# Shaping a nanobody against a PemK/MazF family toxin

The surface this nanobody covers is built from a helix near the target's C-terminus, neighbouring strands and several loops. Leucines and valines make much of it hydrophobic, with polar and charged side chains scattered among them. The target is a type II toxin-antitoxin system PemK/MazF family toxin from Thermoplasmata.

Target sequence: MIIENLQIWSADVWFEEGTQSKPRPVIVVDSVSYSILQLTSKTEREGYVIKDWEKAGLRKPSVIRTDRLVILRESDFKDYVGTLTERDVEGFLTYLRSNPPYH

Starting nanobody: QVQLQESGGGLVQSGGSLRLSCAASRNIPSFLITGWYRQAPGNQRELVASILLADLIAYVDSVKGRFTISRDIAENTVYLQMNSLNPEDTAVYYCKGQLYEGGRPHDYWGKGTQVTVSS

Backbone model:
Amino acid sequence: MIIENLQIWSADVWFEEGTQSKPRPVIVVDSVSYSILQLTSKTEREGYVIKDWEKAGLRKPSVIRTDRLVILRESDFKDYVGTLTERDVEGFLTYLRSNPPYH
Amino acid sequence: QVQLQESGGGLVQSGGSLRLSCAASRNIPSFLITGWYRQAPGNQRELVASILLADLIAYVDSVKGRFTISRDIAENTVYLQMNSLNPEDTAVYYCKGQLYEGGRPHDYWGKGTQVTVSS
Repeated sequence: MIIENLQIWSADVWFEEGTQSKPRPVIVVDSVSYSILQLTSKTEREGYVIKDWEKAGLRKPSVIRTDRLVILRESDFKDYVGTLTERDVEGFLTYLRSNPPYH
Repeated sequence: QVQLQESGGGLVQSGGSLRLSCAASRNIPSFLITGWYRQAPGNQRELVASILLADLIAYVDSVKGRFTISRDIAENTVYLQMNSLNPEDTAVYYCKGQLYEGGRPHDYWGKGTQVTVSS
């Protein structure tokens, strides 16, 4: 299983102790450390709103959350979903430069 | 092209401190991820600390509270402040930068700087 930068995967992300949840979409930002950002279909959530979500392999309009960088283990990754289109990569990078997540 | 140059390594006694620097030939905000990785003999290269473009920082658990990653955009440099060093921190430390070019992400690595912590 090869996990590469800027790929979207279905993965287990554990924030709450004792809660079993189904895998959720994540985008890989560092494939060496398995660092990721979560995606959410709750479009009111602050983050980068994906324009071409269907071409990216997502089933719903989705937002890349930019409020928390998470390190996973390789075993947390389940299924490859897809990749962002070029315009969404550019939009995501522009968003990050313009919208720092602190203060 | 893209060049990353580490400095600040050396020999230090247990409990001591070192500050590593990584000078980049590209503006630091051009990188999606910048960070420090280390490799001890016989081990795989592992993350120490990283900064995502929006100043999201991650640390491996073994360095939390002891190491601090930071960046100076004006000096085009990423830093790793390492405090309370112990012999298990002995490794070659590498700076990495990830750029999106030509329709794909690319990882660029420095040549590394040796950190040796004596007991």

Numbering runs sequentially along each chain, without an antibody numbering scheme. All structures and effects described here come from computer prediction, not from experiment. Each trial mutates the current lead, the best design up to that point, which is initially the starting nanobody.

## Trial 1: Y100->F

Y100->F is predicted to diminish binding. In CDR3, the tyrosine lies against target L6, V89 and L93. Phenylalanine keeps L6 and L93 but exchanges V89 for N5. Elsewhere, hydrogen bonds from binder P29 to target R97 and from binder Y37 to target D30 disappear, although binder S50 gains one to target S35. The hydroxyl has no identified bonding partner, so it may matter by influencing how the ring sits.

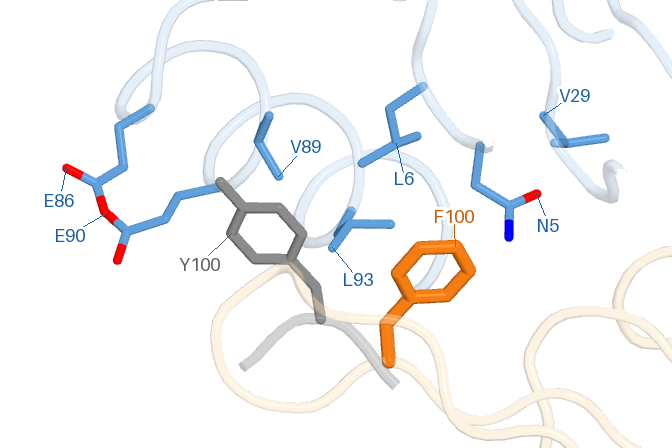
Y100->F near target N5, L6, V89 and L93, with the old side chain in gray, the new one in orange and target residues in blue. These views use one predicted model apiece and draw its polar contacts as dashes; the text follows the consensus of the predictions, so the two can differ.

## Trial 2: A54->F + D55->Y + A58->M + K96->R

With A54->F + D55->Y + A58->M + K96->R, the modelled interaction gets much weaker. In CDR2, F54 touches target R97 instead of L96 and P101. Y55, replacing an aspartate without a stable partner, reaches target L96, P100 and P101 and hydrogen-bonds to the L96 backbone. M58 adds target S35, while R96 in CDR3 preserves the salt bridge to target D30.

Despite these additions, the binder shifts, and its Q98 loses a hydrogen bond to the backbone of target V29. The combined bulk may displace it, but no single mutation can be blamed.

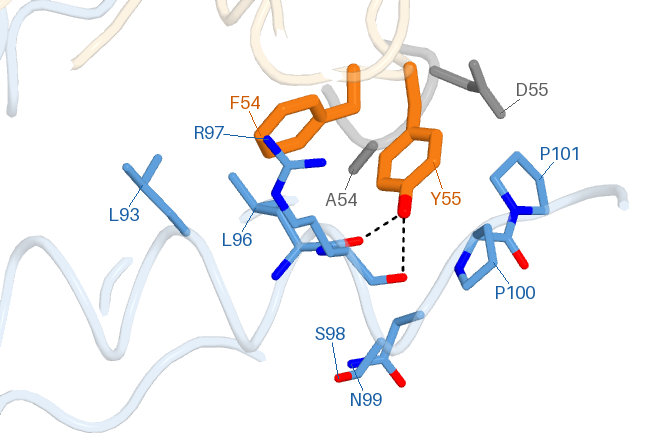
D55->Y and A54->F beside target L96, R97, P100 and P101.

## Trial 3: L52->I

L52->I is predicted to diminish binding sharply. The CDR2 leucine rests on target L37 and L69, whereas the isoleucine variant cannot be placed reliably on the target. The two residues are equally large and both hydrophobic, but isoleucine branches closer to the backbone. This site appears sensitive to shape.

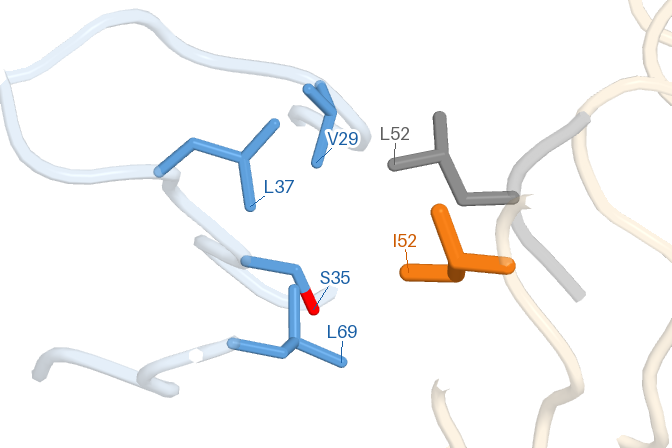
L52->I among target V29, S35, L37 and L69.

## Trial 4: D107->T

The modelled interaction becomes far weaker with D107->T. This CDR3 aspartate sits near target D30, so removing its negative charge might seem helpful, yet the variant has no dependable binding orientation. The contacts do not explain why. One possibility is that aspartate supports the loop's conformation.

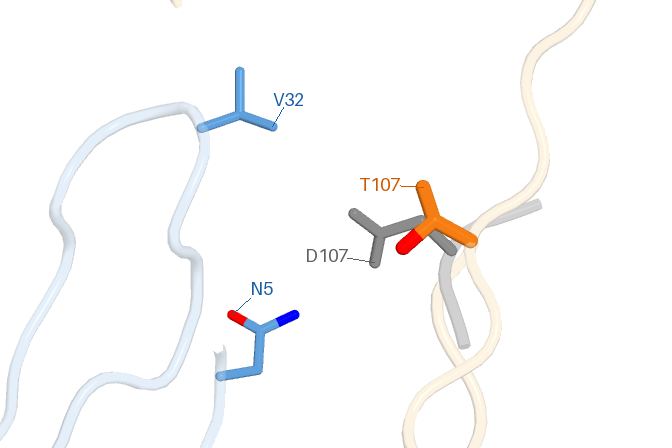
D107->T near target N5 and V32.

## Trial 5: S30->R + L32->Y + L53->F + A58->I

Together, S30->R + L32->Y + L53->F + A58->I are predicted to diminish binding greatly. In the current lead's CDR1, S30 grazes target R97 and L32 meets target L93. In CDR2, L53 covers target L96 and R97, and A58 sits on target L69 and I71. Every replacement is larger, and no convincing complex emerges. Crowding is plausible, as is repulsion between the new arginine and target R97, but the effects cannot be separated.

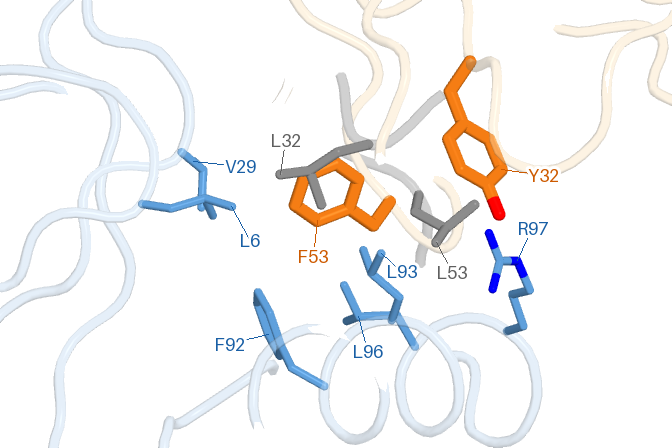
L53->F and L32->Y near target F92, L93, L96 and R97, with the variant laid onto the earlier design's pose.

## Trial 6: A54->S

A54->S makes the modelled interaction much stronger. Serine retains the alanine's contact with target L96 and gives up P101. The gains come in CDR1, where binder L32 now reaches target V29 and F92, and binder I33 reaches target D30. No new hydrogen bond from the serine is evident, so this small polar residue may act indirectly, letting the loops settle more closely. The variant becomes the current lead.

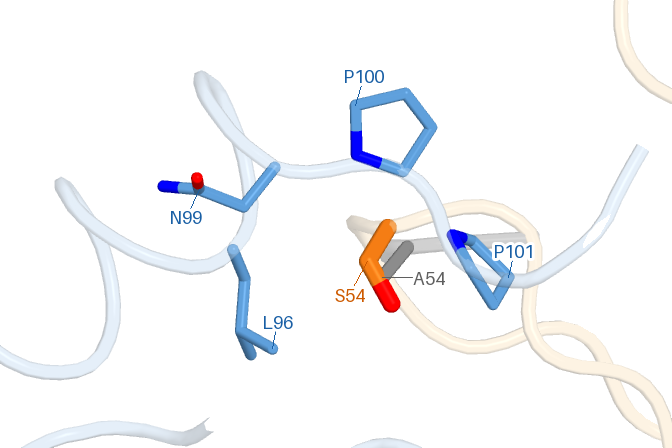
A54->S beside target L96, N99, P100 and P101.

## Trial 7: S50->R + Y100->L + P105->V + D107->N

The combination S50->R + Y100->L + P105->V + D107->N leaves the modelled interaction far weaker. In the current lead, S50 of CDR2 skims target S35 and L69, Y100 and P105 flank target L6, and D107 hydrogen-bonds to target N5. The variant's placement is too uncertain to assign contacts. Arginine may be too long for position 50, and positions 100 and 107 have already appeared sensitive, but any of the four could contribute.

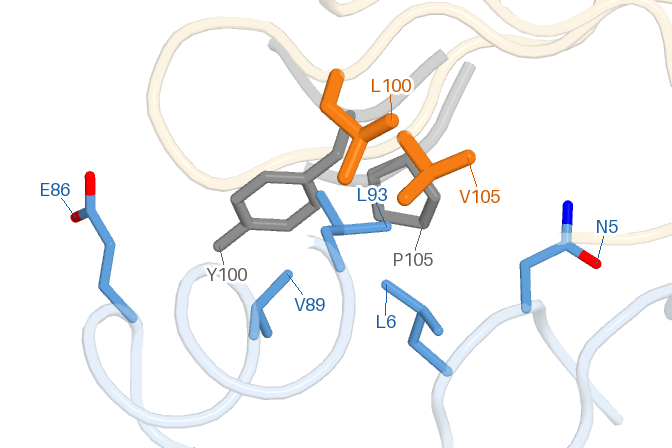
Y100->L and P105->V near target N5, L6, V89 and L93, with the variant superimposed on the earlier design's pose.

## Trial 8: S50->A + Y59->R + Y100->H + P105->L

A steep drop in predicted binding follows S50->A + Y59->R + Y100->H + P105->L. The two CDR2 residues make only glancing contacts, S50 with target S35 and L69, and Y59 with target I71. The CDR3 pair covers target N5, L6 and V89. After mutation, no trustworthy arrangement is found. The smaller, more polar histidine may suit L6 and V89 poorly, though its effect is not isolated.

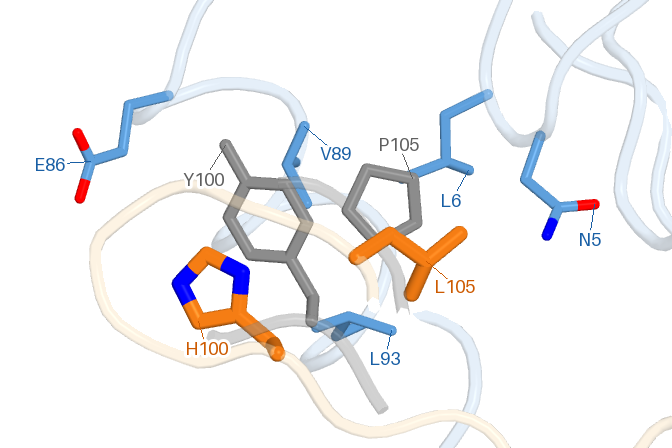
Y100->H and P105->L near target N5, L6, V89 and L93, with the variant placed in the earlier design's pose.

## Trial 9: P29->L

P29->L is predicted to boost binding. Both residues make the same backbone hydrogen bond from CDR1 to target R97, and leucine adds no steady contact. The contacts therefore leave the gain unexplained, although removing proline's ring could let the loop relax. L29 joins S54 in the current lead.

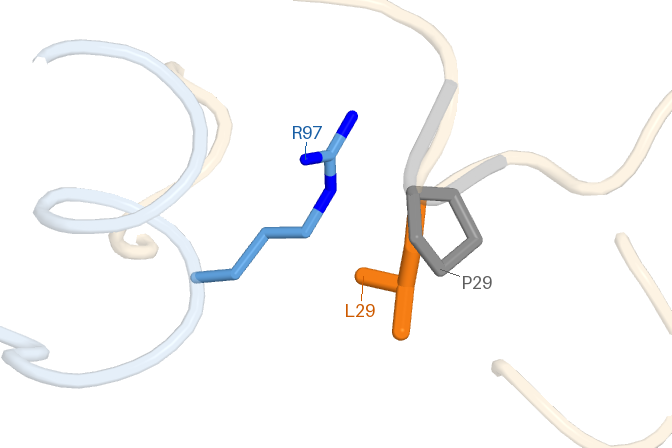
P29->L beside target R97.

## Trial 10: L32->R + L52->Q + A58->P + Y100->F

Under L32->R + L52->Q + A58->P + Y100->F, the modelled interaction gets much weaker. In the current lead, binder L32 and L52 together cover target V29, L37, F92, L93 and L96. The variant docks differently: R32 moves to target S33, Q52 hydrogen-bonds to target S35, P58 loses its hold on target L69 and I71, and F100 ends up at target R73. Replacing two central leucines with charged or polar residues probably undermines the hydrophobic core, though all four changes may play a part.

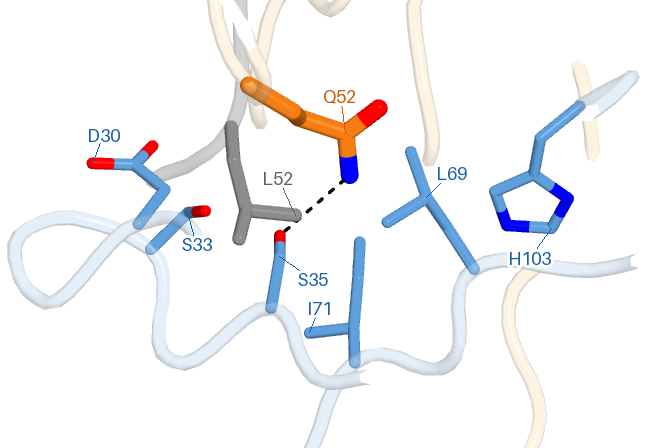
L52->Q near target S33, S35, L69 and I71, with the old binder laid onto the new pose.

## Trial 11: L56->V

L56->V leaves predicted binding essentially unchanged. Valine preserves this CDR2 residue's contacts with target D67, R68, L69 and P101, and binder I33 picks up target L69. Leucine's extra length seems unnecessary against these loops. With no clear gain, the current lead keeps L56.

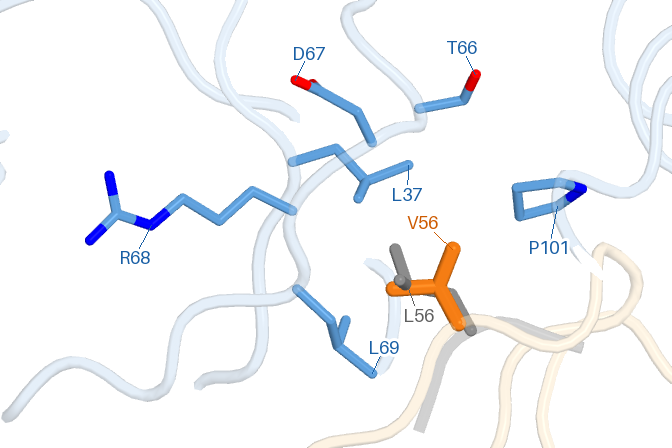
L56->V against target D67, R68, L69 and P101.

## Trial 12: L52->F

With L52->F, the modelled interaction gets weaker. Phenylalanine touches the same target residues as leucine: V29, L37 and L96. However, binder L32 loses target V29 and F92, and binder I33 also loses V29. The larger ring may hold CDR1 away from the surface. Together with the isoleucine result, this suggests that position 52 needs leucine's shape as well as its hydrophobicity.

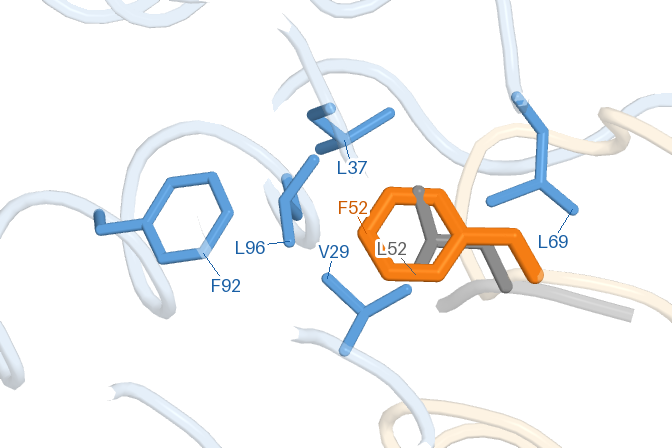
L52->F among target V29, L37, F92 and L96.

## Trial 13: S30->D

The modelled interaction holds about steady with S30->D. Like serine, the new CDR1 aspartate only brushes target R97, and no salt bridge forms. Opposite charges probably offer little at such a loose contact, where water can compete for both. The current lead retains serine.

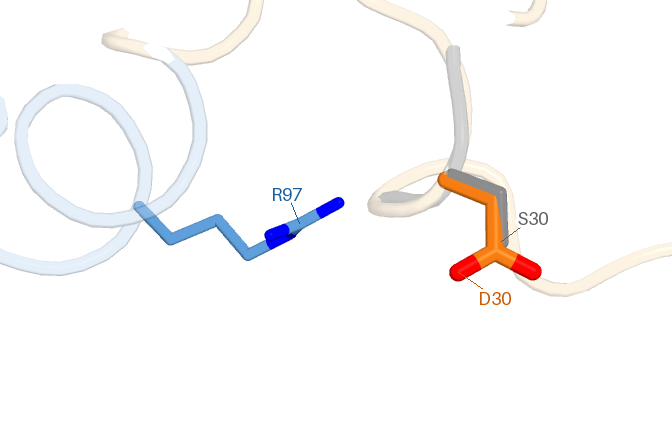
Binder mutation S30->D near target R97.

## Trial 14: S54->D

S54->D is predicted to diminish binding severely. Serine leans on target L96, whereas aspartate finds no lasting partner. Binder L32 also loses target V29 and F92, the contacts that arrived with serine, and binder L53 loses target L93. A carboxylate is costly to strip of water, which may explain why this hydrophobic neighbourhood accepts alanine or serine more readily.

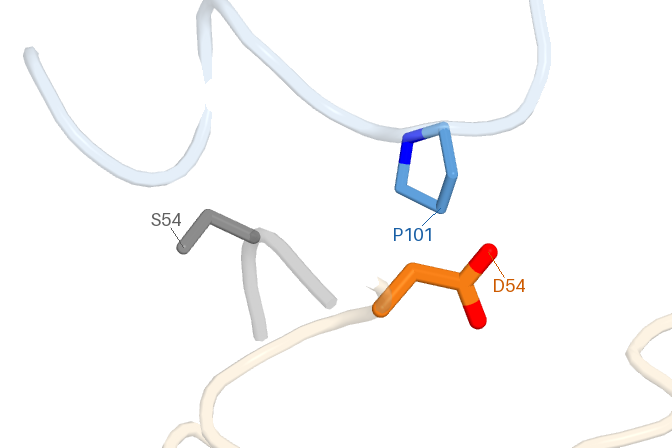
S54->D near target P101, with the old binder superimposed on the new pose.

## Trial 15: D55->G + L56->V + Q98->V + P105->V

D55->G + L56->V + Q98->V + P105->V is predicted to boost binding. In CDR2, glycine largely surrenders the aspartate's contact with target P101, and V56 keeps target R68 and P101 while releasing D67 and L69. In CDR3, V98 rests against target D30, giving up glutamine's hydrogen bonds to target N5 and the V29 backbone. V105 covers target N5 and L6 as proline did.

Meanwhile, binder I33 gains target L69, and framework Y37 gains packing and a hydrogen bond with target S33. Smaller side chains may allow a closer fit. L56->V made no clear difference alone, so the gain probably involves the other mutations, but their shares are unknown. All four enter the current lead.

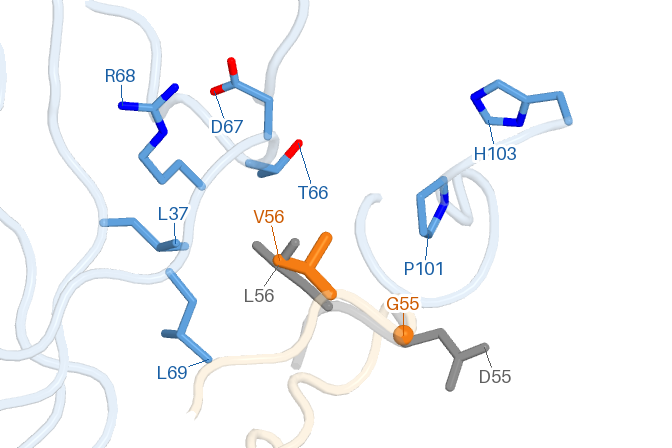
L56->V and D55->G beside target D67, R68, L69 and P101.

## Trial 16: S50->N

S50->N has no appreciable effect on predicted binding. Serine only skirts target S35 and L69, while asparagine reaches far enough to hydrogen-bond to S35. That bond may merely repay the cost of displacing water. The current lead keeps S50.

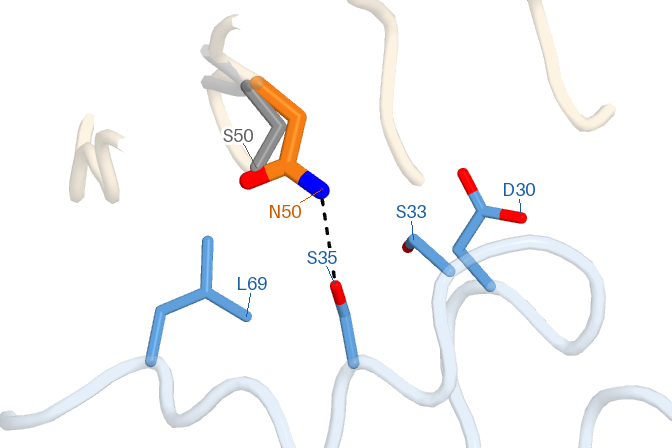
S50->N near target D30, S33, S35 and L69.

## The resulting design

The best design comes from trial 15 and carries P29->L + A54->S + D55->G + L56->V + Q98->V + P105->V. Its interface is modelled with confidence, and its predicted binding is much stronger than that of the starting nanobody.

Final sequence: QVQLQESGGGLVQSGGSLRLSCAASRNILSFLITGWYRQAPGNQRELVASILLSGVIAYVDSVKGRFTISRDIAENTVYLQMNSLNPEDTAVYYCKGVLYEGGRVHDYWGKGTQVTVSS

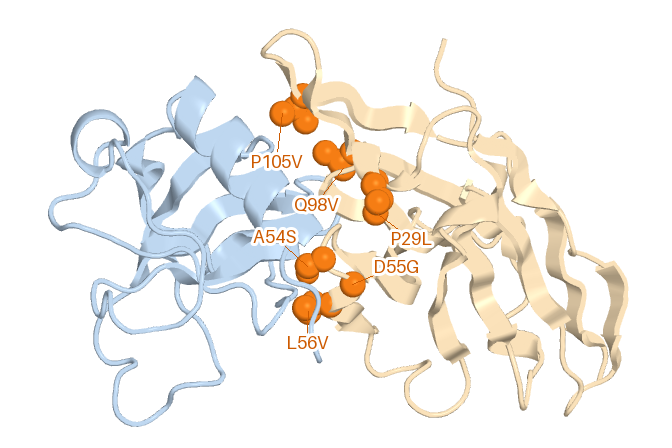
The whole final complex, with the target in pale blue, the binder in pale orange and side chains that differ from the start as orange spheres.

## What this target wants from a binder

The predictions favor a closely fitted aliphatic core. Binder L32, I33, L52 and L53 cover target V29, L37, L69, F92, L93 and L96, with leucine preferred at 52. Beside them, position 54 does best with a small, neutral serine, 56 accepts leucine or valine, and A58 sits against target L69 and I71. Tyrosine is favored at 100, over target L6, V89 and L93. Leucine outperforms proline at 29, while G55, V98 and V105 are supported only as part of a group.

Polar contacts surround this core. Binder K96 pairs with target D30, framework Y37 hydrogen-bonds to target D30 and S33, and the backbone of binder L29 bonds to target R97. Binder D107 bonds to target N5 and appears worth keeping despite the like charge nearby.

The predictions argue against isoleucine or phenylalanine at 52, aspartate at 54, phenylalanine at 100, threonine at 107 and enlarging several interface residues at once. They give no clear reward for an added charge at binder position 30 or an extra hydrogen bond from position 50. Above all, they favor compact side chains that keep CDR1 and CDR2 seated together on the target's hydrophobic surface.